Side-chain substitutions in a minibinder against a Streptomyces SgcJ/EcaC family oxidoreductase

The binder covers a surface of this SgcJ/EcaC family oxidoreductase made largely of loops, where acidic side chains lie among prolines, alanines and aromatic rings. The binder itself is a 69-residue helical protein. All structures and binding effects described here are a model's predictions, plausible at best, and none has been measured.

Target sequence: MPDPEALHRSLLASWNARDAAGFAGHFTEDGTSIGFDGSTVLGREAIEEHLTGIFDDHDPAAYVALVREIRPLGADSALLRADAGMVPPGGTDIEPAANAVQSLVAVRDGAADRWRIALFQNTPAAFHGDPEAADDLTRELREALRAEQL

Starting binder: RKEKFKRLYRLLQKFKEYLKEKGESIDEFNDLIRFFLQYGYIDLDEVIEEVKRNHSEKFYRAFKEFLKQ

This is the structural model for those sequences.
């Protein structure tokens, strides 16, 4: 059935392809996206409009991610946690300052037994006072990036 | 548009080196580059406004001084 990991991977692939409609289509109609700046975008339609604005006028970096946890919350919902990094457009490597922690709540949506995203939150991976943890994450993300490029 | 981004990204990396040469902290630079990458800014005026609104006055002055060079 729907795999939260596959849903998360497809979501990030839509961002990396600059596909606002594809990205937003992963959400329930009333789904929520919480951005890196803490801003909240409520609803699939608003999410598409927001990303269309970004992708039309800008060239954001691409994600690389490592899924850390997938946890059922009940028969109709699951939680996914991931760490993520970003590669600048035209670049080949992780920019450590853009590393993030991501949370994704997947829910069963509608009669078609379809799973969609109720909440996606993408926050800075600050690692306050722990530079070794920050370096370790960057190393792991770089390994993941290299594996994707093969 | 990718060329505009690349030029601006290289400019910001030079600003990082400028801060290091002055002995300044790069913490606010790391915040700046984080949002620059997330939003994919391609115009310098957008970055100047980002710094003006969301960073300390000292950091903003340093950026303006750097840009004069």
């Amino acid at each position: 059935m729907p795999d939260p990991e596959a849903l998360h991977r497809s979501l990030l692939a839509s961002w990396n392809a600059r596909d606002a409609a594809g990205f937003a289509g992963h959400f329930t109609e009333d789904g929520t996206s919480i951005g890196f700046d803490g801003s909240t975008v409520l609803g699939r339609e608003a999410i598409e409009e927001h990303l269309t604005g970004i992708f039309d006028d800008h060239d954001p970096a691409a994600y690389v991610a490592l899924v850390r946890e997938i946890r059922p919350l009940g028969a109709d919902s699951a939680l996914l946690r991931a760490d993520a990094g970003m590669v600048p457009p035209g670049g080949t490597d992780i920019e450590p300052a853009a590393n993030a922690v991501q949370s994704l709540v997947a829910v069963r949506d509608g009669a078609a037994d379809r799973w969609r995203i109720a909440l996606f939150q993408n926050t800075p991976a600050a690692f306050h006072g722990d530079p070794e943890a920050a370096d370790d994450l960057t190393r792991e993300l770089r390994e993941a990036l290299r594996a994707e490029q093969l | 548009r990718k060329e505009k981004f690349k030029r601006l990204y290289r400019l910001l990396q030079k600003f990082k080196e400028y801060l290091k040469e002055k002995g300044e902290s790069i913490d606010e630079f790391n915040d700046l580059i984080r949002f620059f990458l997330q939003y994919g800014y391609i115009d310098l005026d957008e970055v100047i406004e980002e710094v003006k609104r969301n960073h300390s006055e000292k950091f903003y002055r340093a950026f303006k001084e750097f840009l004069k060079q």

Each variant is made from the baseline, the best design up to that point, and compared with it. Substitutions are always in the binder.

1. With R1M, the binder is predicted to grip the target about as well as before. At the binder's N-terminus, R1 hydrogen-bonds to the backbone of target F55, D56 and H58, whereas methionine rests against target D57, H58 and D59. Packing may compensate for the lost bonds, or this exposed end may matter little. The baseline stands.

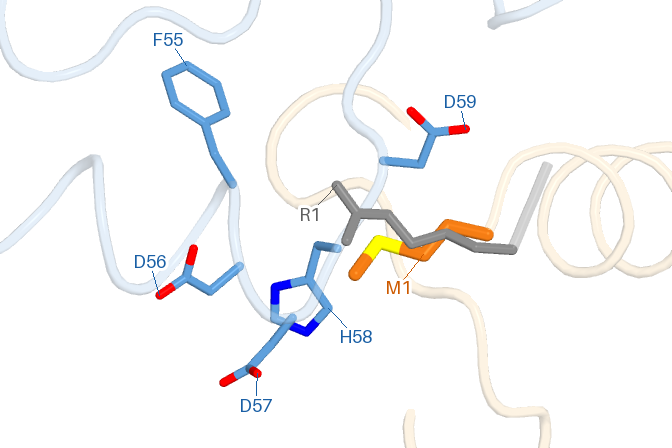
R1M beside target F55 to D59, with the old side chain gray, the new one orange and target residues blue. Here and below, any dashes link polar atoms that lie close in one sampled model; the text follows the consensus of the predictions, so the two can differ.

2. The F5L and L37F variant is computed to bind on a par with the baseline. In helix 1, leucine keeps the contact of F5 with target P89 but trades P88 for D59. In helix 2, phenylalanine preserves the backbone hydrogen bond of L37 to target A61 and its packing against A61, P88, E95 and A98, and adds M86. These hydrophobic exchanges seem tolerated together, but neither is kept.

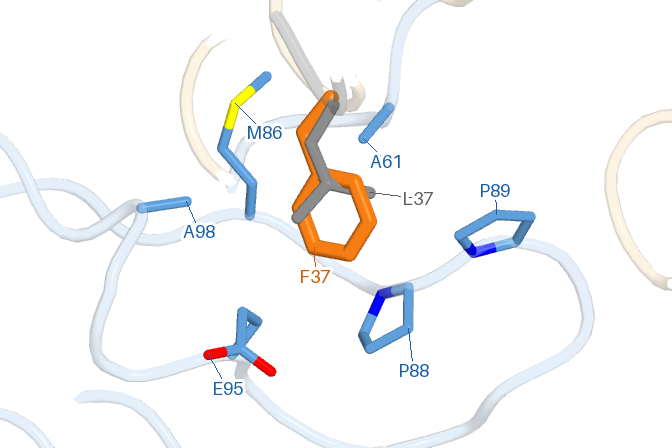
L37F with target A61, M86, P88, E95 and A98.

3. F5Y with E46D is a predicted loss for binding. No reliable pose emerges, so the new contacts are unknown. Tyrosine adds a hydroxyl to a ring lying on target P88 and P89, while aspartate shortens the helix 3 side chain that hydrogen-bonds to target H58. Either could be responsible, and both are dropped.

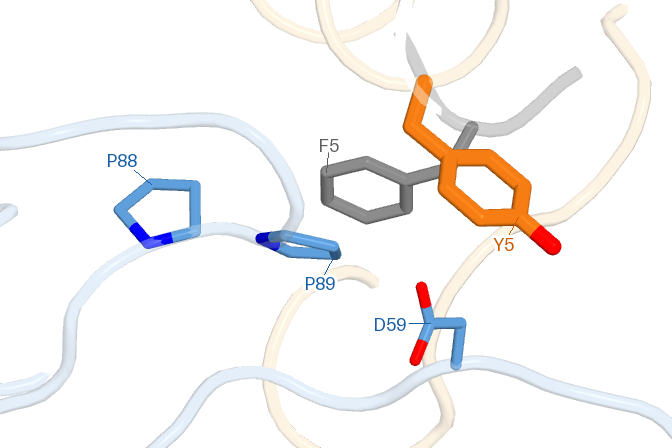
F5Y with target D59, P88 and P89.

4. With R34V, the modelled grip is weaker. From helix 2, R34 lies along target F36, A97 and P124 and hydrogen-bonds to the A97 backbone. The variant cannot be placed with confidence, but valine lacks both the reach and the donor group for that role, and it suits a helix less well. Arginine stays.

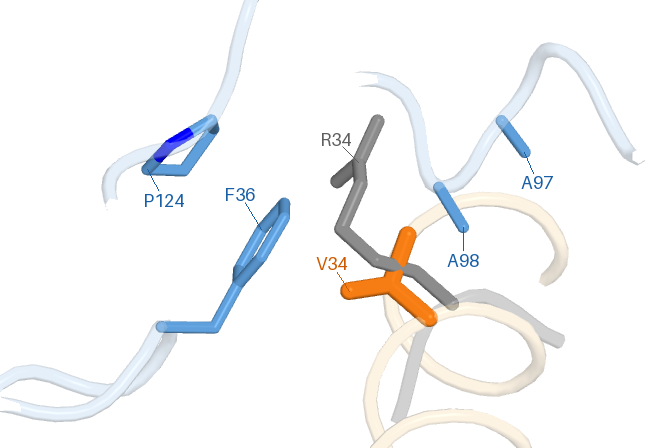
R34V with target F36, A97, A98 and P124.

5. The Q13H and I42V variant is predicted to bind better than the baseline. In helix 1, Q13 only grazes target E95, whereas histidine hydrogen-bonds to it, and binder I33 now packs against E95 too. Loop residue 42 remains marginal, brushing target D57 and no longer D59. The new bond is a plausible cause, though neither substitution is tested alone. Both enter the baseline.

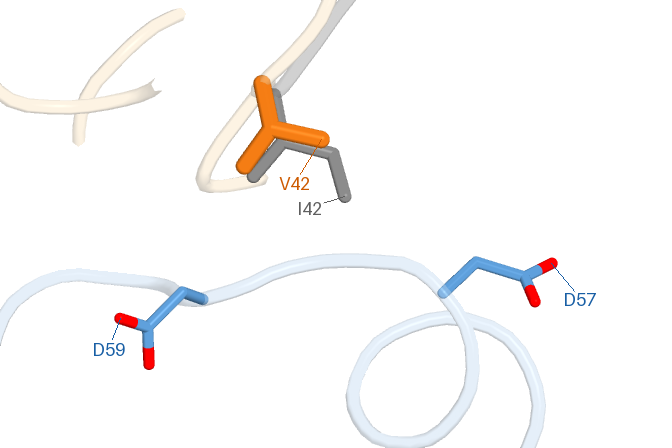
I42V with target D57 and D59.

6. F5Y with Y41H is a large computed loss for binding, and is discarded. The baseline sets F5 against target P88 and P89, and Y41, in the loop after helix 2, against target H58. Both rings become more polar, which may weaken that packing, but without a dependable pose the cause stays open.

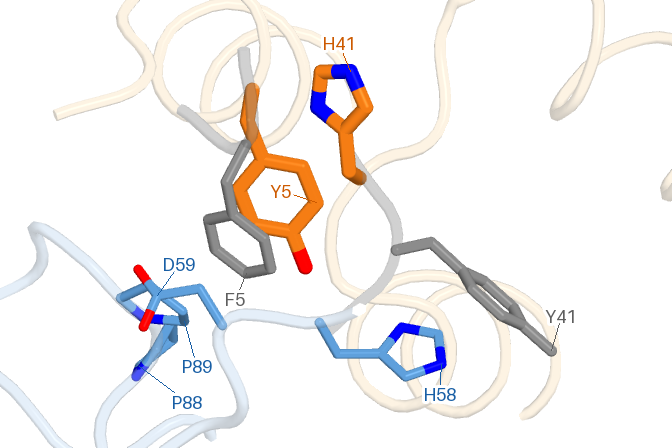
F5Y and Y41H with target H58, D59, P88 and P89.

7. With R34E and Q38E, the binder is expected to hold the target less well, and its placement is uncertain. Glutamate cannot donate the hydrogen bond that R34 makes to the target A97 backbone. At position 38, also in helix 2, it puts a charge where glutamine touches target W15 and F36 and bonds to Y63. An already acidic surface probably disfavors the added negative charge. Neither is retained.

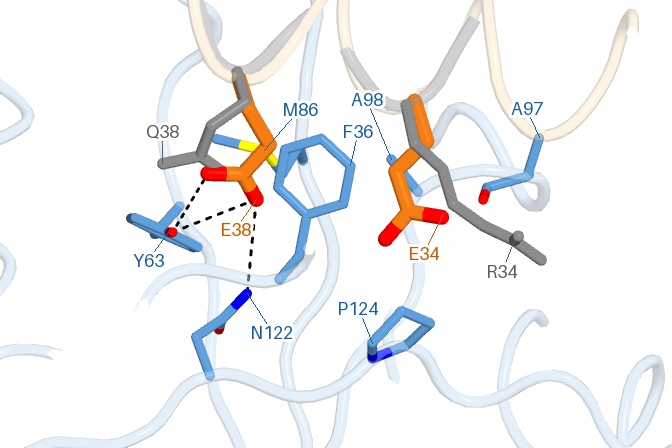
R34E and Q38E with target F36, Y63, A97 and P124.

8. The F5R variant is predicted to bind far better than the baseline. Arginine gives up the ring's contact with target P88 but keeps P89, and forms a salt bridge with target D59 and a hydrogen bond to its backbone. Binder K6 and Y9 also settle against P89. These gains apparently outweigh the nearby positive charge of target R18 and some lost contacts at binder R34 and Y39. F5R is carried forward.

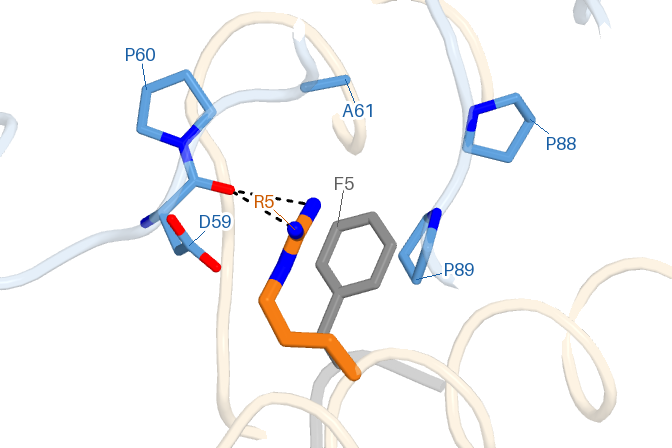
F5R with target D59, P60, P88 and P89.

9. L37W is a large predicted loss for binding. L37 nestles among target A61, M86, P88 and E95, with its backbone bonded to A61. Tryptophan yields no trustworthy pose. Since phenylalanine is accommodated in variant 2, the larger indole may exceed the available room. Leucine stays.

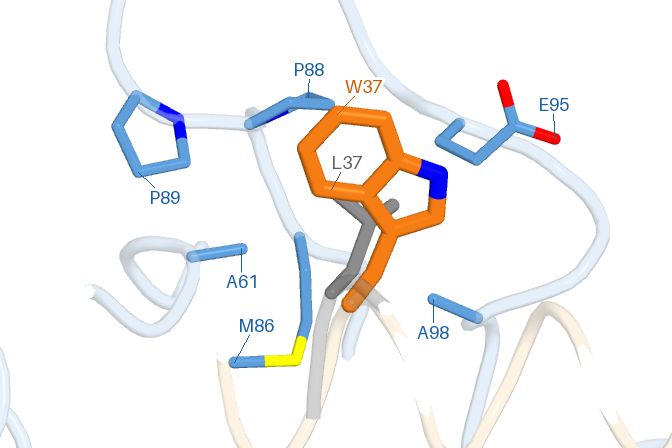
L37W with target A61, M86, P88 and E95.

10. With L37I and G40P, the computed grip is much weaker and no pose is convincing. Isoleucine branches next to the backbone that bonds to target A61. In the following loop, proline removes the amide hydrogen and flexibility of G40, whose backbone bonds to that of target D59. Either could disturb this main-chain pairing, and neither is adopted.

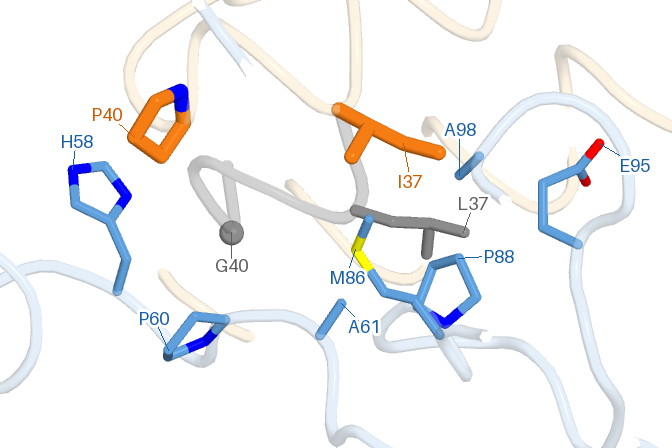
L37I and G40P with target H58, P60, A61, M86 and P88.

11. The G40R and Y41I variant is predicted to bind far worse than the baseline, and is set aside. Its position on the target is unresolved. Y41 by now only skims target H58, so suspicion leans toward G40R, which adds bulk where the loop meets the target D59 backbone. The pair does not isolate that effect.

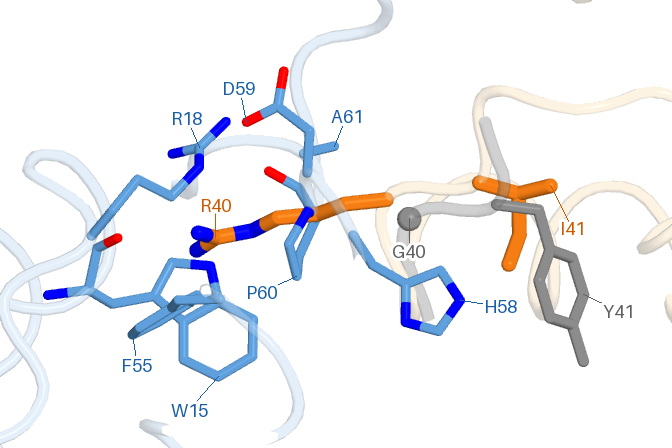
G40R and Y41I laid onto the earlier design's pose, with target R18, H58, D59 and P60.

12. I33H with L37V is a large modelled loss for binding, again without a secure pose. Histidine replaces a helix 2 side chain that packs against target E95, and valine shortens the reach of residue 37 toward target M86 and P88. Poorer nonpolar packing at either position could account for the result. The baseline is unchanged.

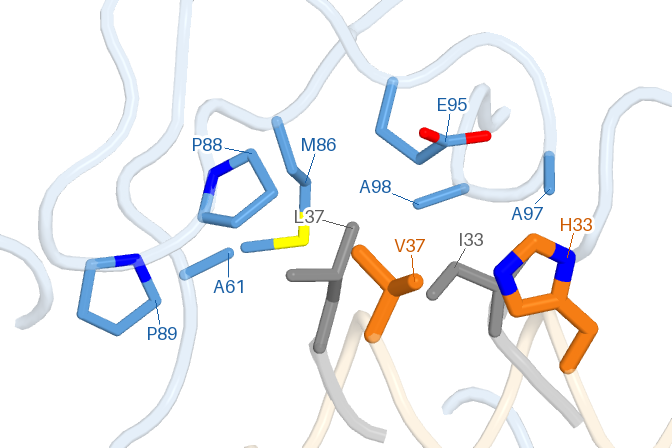
I33H and L37V with target A61, M86, P88 and E95.

13. With L37A alone, the binder is predicted to grip far less well, and it cannot be reliably positioned. Alanine could in principle still make the backbone bond to target A61, but its methyl group cannot span the space between target M86, P88 and E95. This suggests that the leucine side chain itself matters, and it is kept.

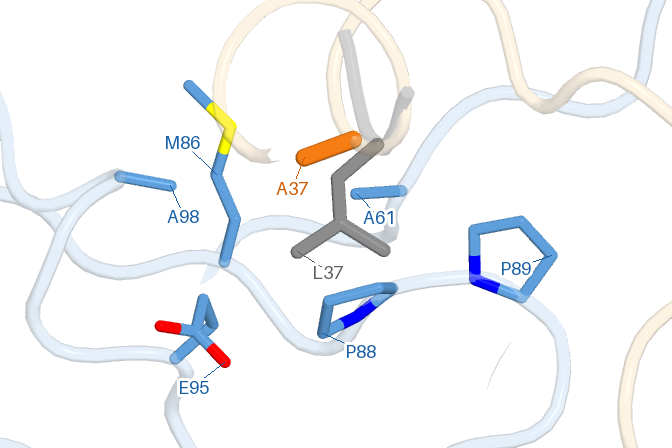
L37A with target A61, M86, P88 and E95.

14. The Y9F and F35Y variant is computed to bind worse than the baseline. In helix 1, phenylalanine still covers target P88 and P89 but lacks the hydroxyl that bonds to E95. In helix 2, tyrosine keeps the contact of F35 with target D37 and loses target F36. Binder L37 also slips off target M86. Any of these losses may contribute, and the pair is dropped.

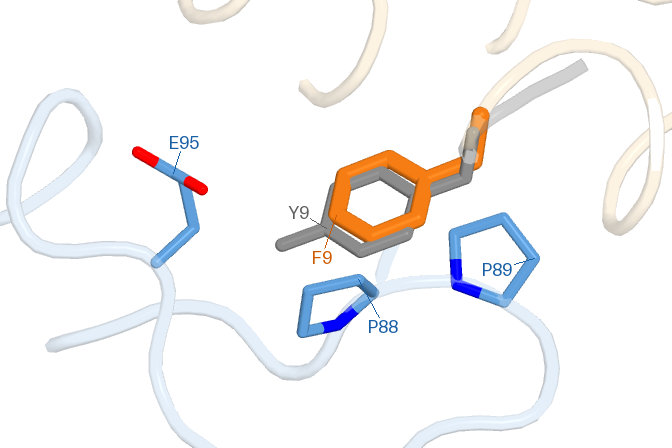
Y9F with target P88, P89 and E95.

15. R34L with F35Y is a large predicted loss for binding, and is not kept. Leucine cannot reproduce the R34 hydrogen bond to the target A97 backbone, and tyrosine alters the ring lying against target F36 and D37. With no credible pose, their shares cannot be separated.

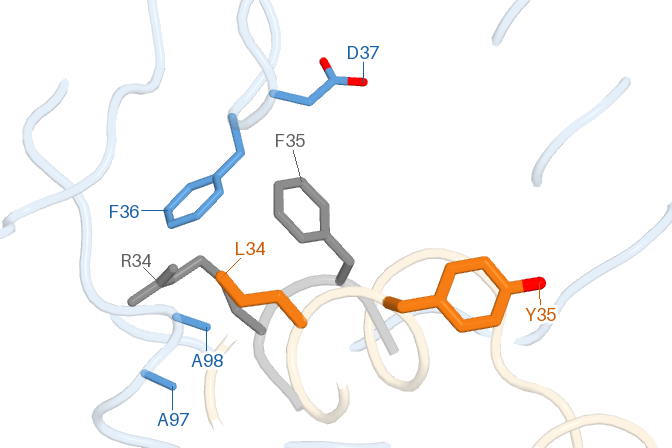
R34L and F35Y with target F36, D37 and A97.

16. With F35R and Q38H, the modelled grip is stronger. Arginine still lies against target F36 and turns simple contact with target D37 into a salt bridge. Histidine retains the glutamine's hydrogen bond to target Y63 and its contacts with target F36 and M86, and also packs against the Y63 ring. Binder R5 loses its salt bridge to target D59 but keeps the backbone bond. Charge pairing and ring packing may both help, and both substitutions join the baseline.

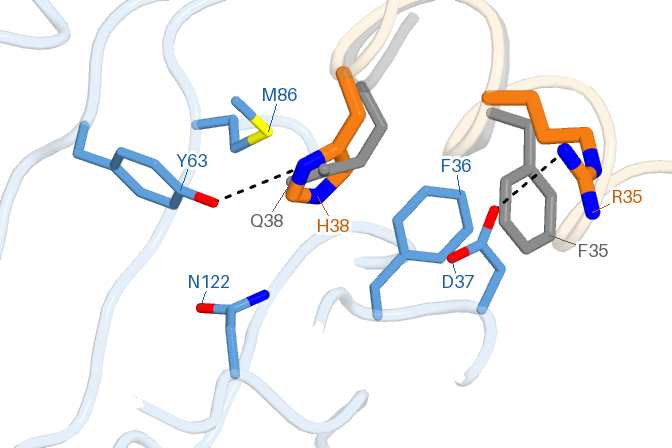
F35R and Q38H with target F36, D37, Y63 and M86.

17. The R5F and E46S variant is predicted to bind far worse than the baseline. Phenylalanine returns to target P88 and P89 and abandons D59, while serine loses the hydrogen bond of E46 to target H58. Binder K6, Y9 and F36 also leave target P89, and new contacts with H58 from the binder's N-terminus and residues 39 and 41 seem not to compensate. The result fits variant 8, although E46S may add to the loss. Both are discarded.

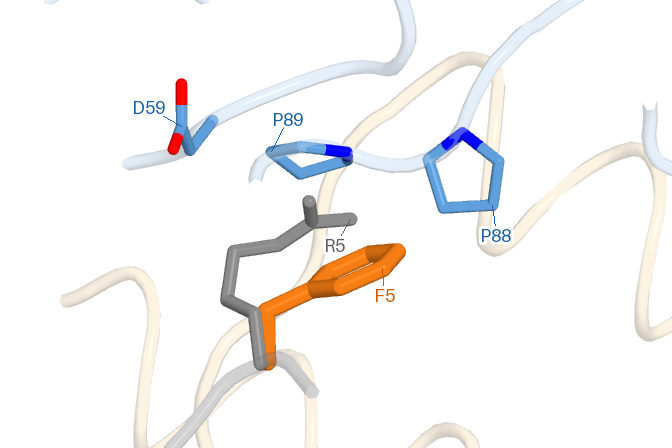
R5F with target D59, P88 and P89.

18. R34L with L37M is a computed loss for binding. Methionine preserves the contacts of L37 and adds target V87 and A98. Leucine at 34 packs against target F36, A98 and P124 but makes no bond to the A97 backbone, and the salt bridge from binder R35 to target D37 disappears. The added packing apparently does not repay the lost polar contacts, and the baseline stands.

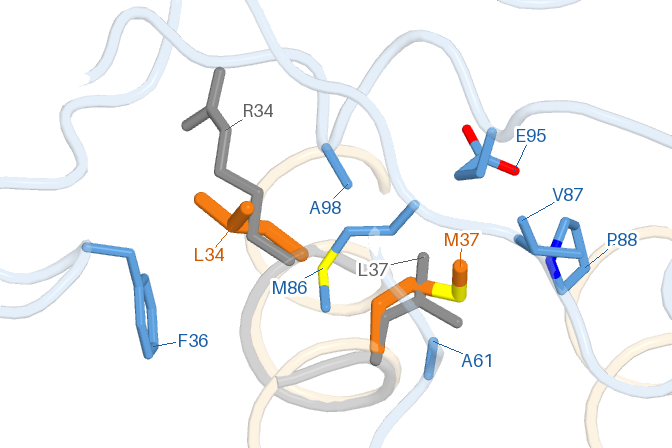
R34L and L37M with target F36, A61, M86, V87 and A98.

The best design overall is variant 16, which carries F5R, Q13H, F35R, Q38H and I42V and is predicted to bind far better than the starting binder, with a confidently modelled interface.

Final binder: RKEKRKRLYRLLHKFKEYLKEKGESIDEFNDLIRRFLHYGYVDLDEVIEEVKRNHSEKFYRAFKEFLKQ

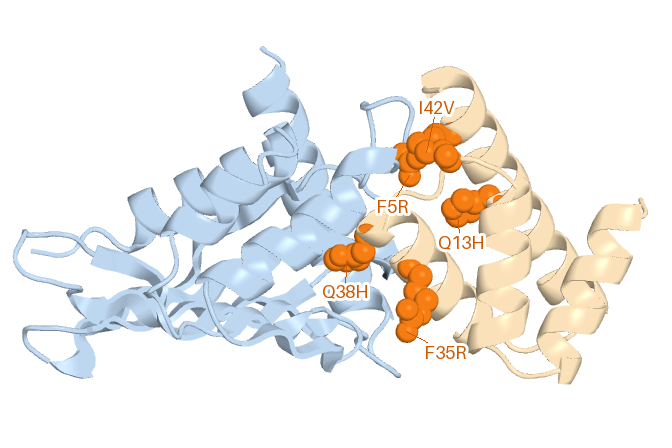
The final complex, with the target pale blue, the binder pale orange and side chains that differ from the start as orange spheres.

The predictions favor a binder centered on helix 2 and the loop after it. Position 37 wants a medium-sized hydrophobic side chain among target A61, M86 and P88, with leucine best supported and phenylalanine apparently tolerated. Its backbone and that of G40 pair with target A61 and D59. Around this core, the preferred side chains both pack and make polar bonds: arginine at 5 for target D59 and P89, and at 34 for target F36 and the A97 backbone. Evidence from paired substitutions also points to R35 for target D37, H38 for Y63, Y9 and H13 for E95, and E46 for H58.

The same predictions argue against alanine or tryptophan at 37 and against giving up the arginine at 34. Less certainly, since these changes appear only in pairs, they disfavor β-branched residues at 37, replacing G40, tyrosine at 5 or 35, and extra acidic groups on the binding face of helix 2.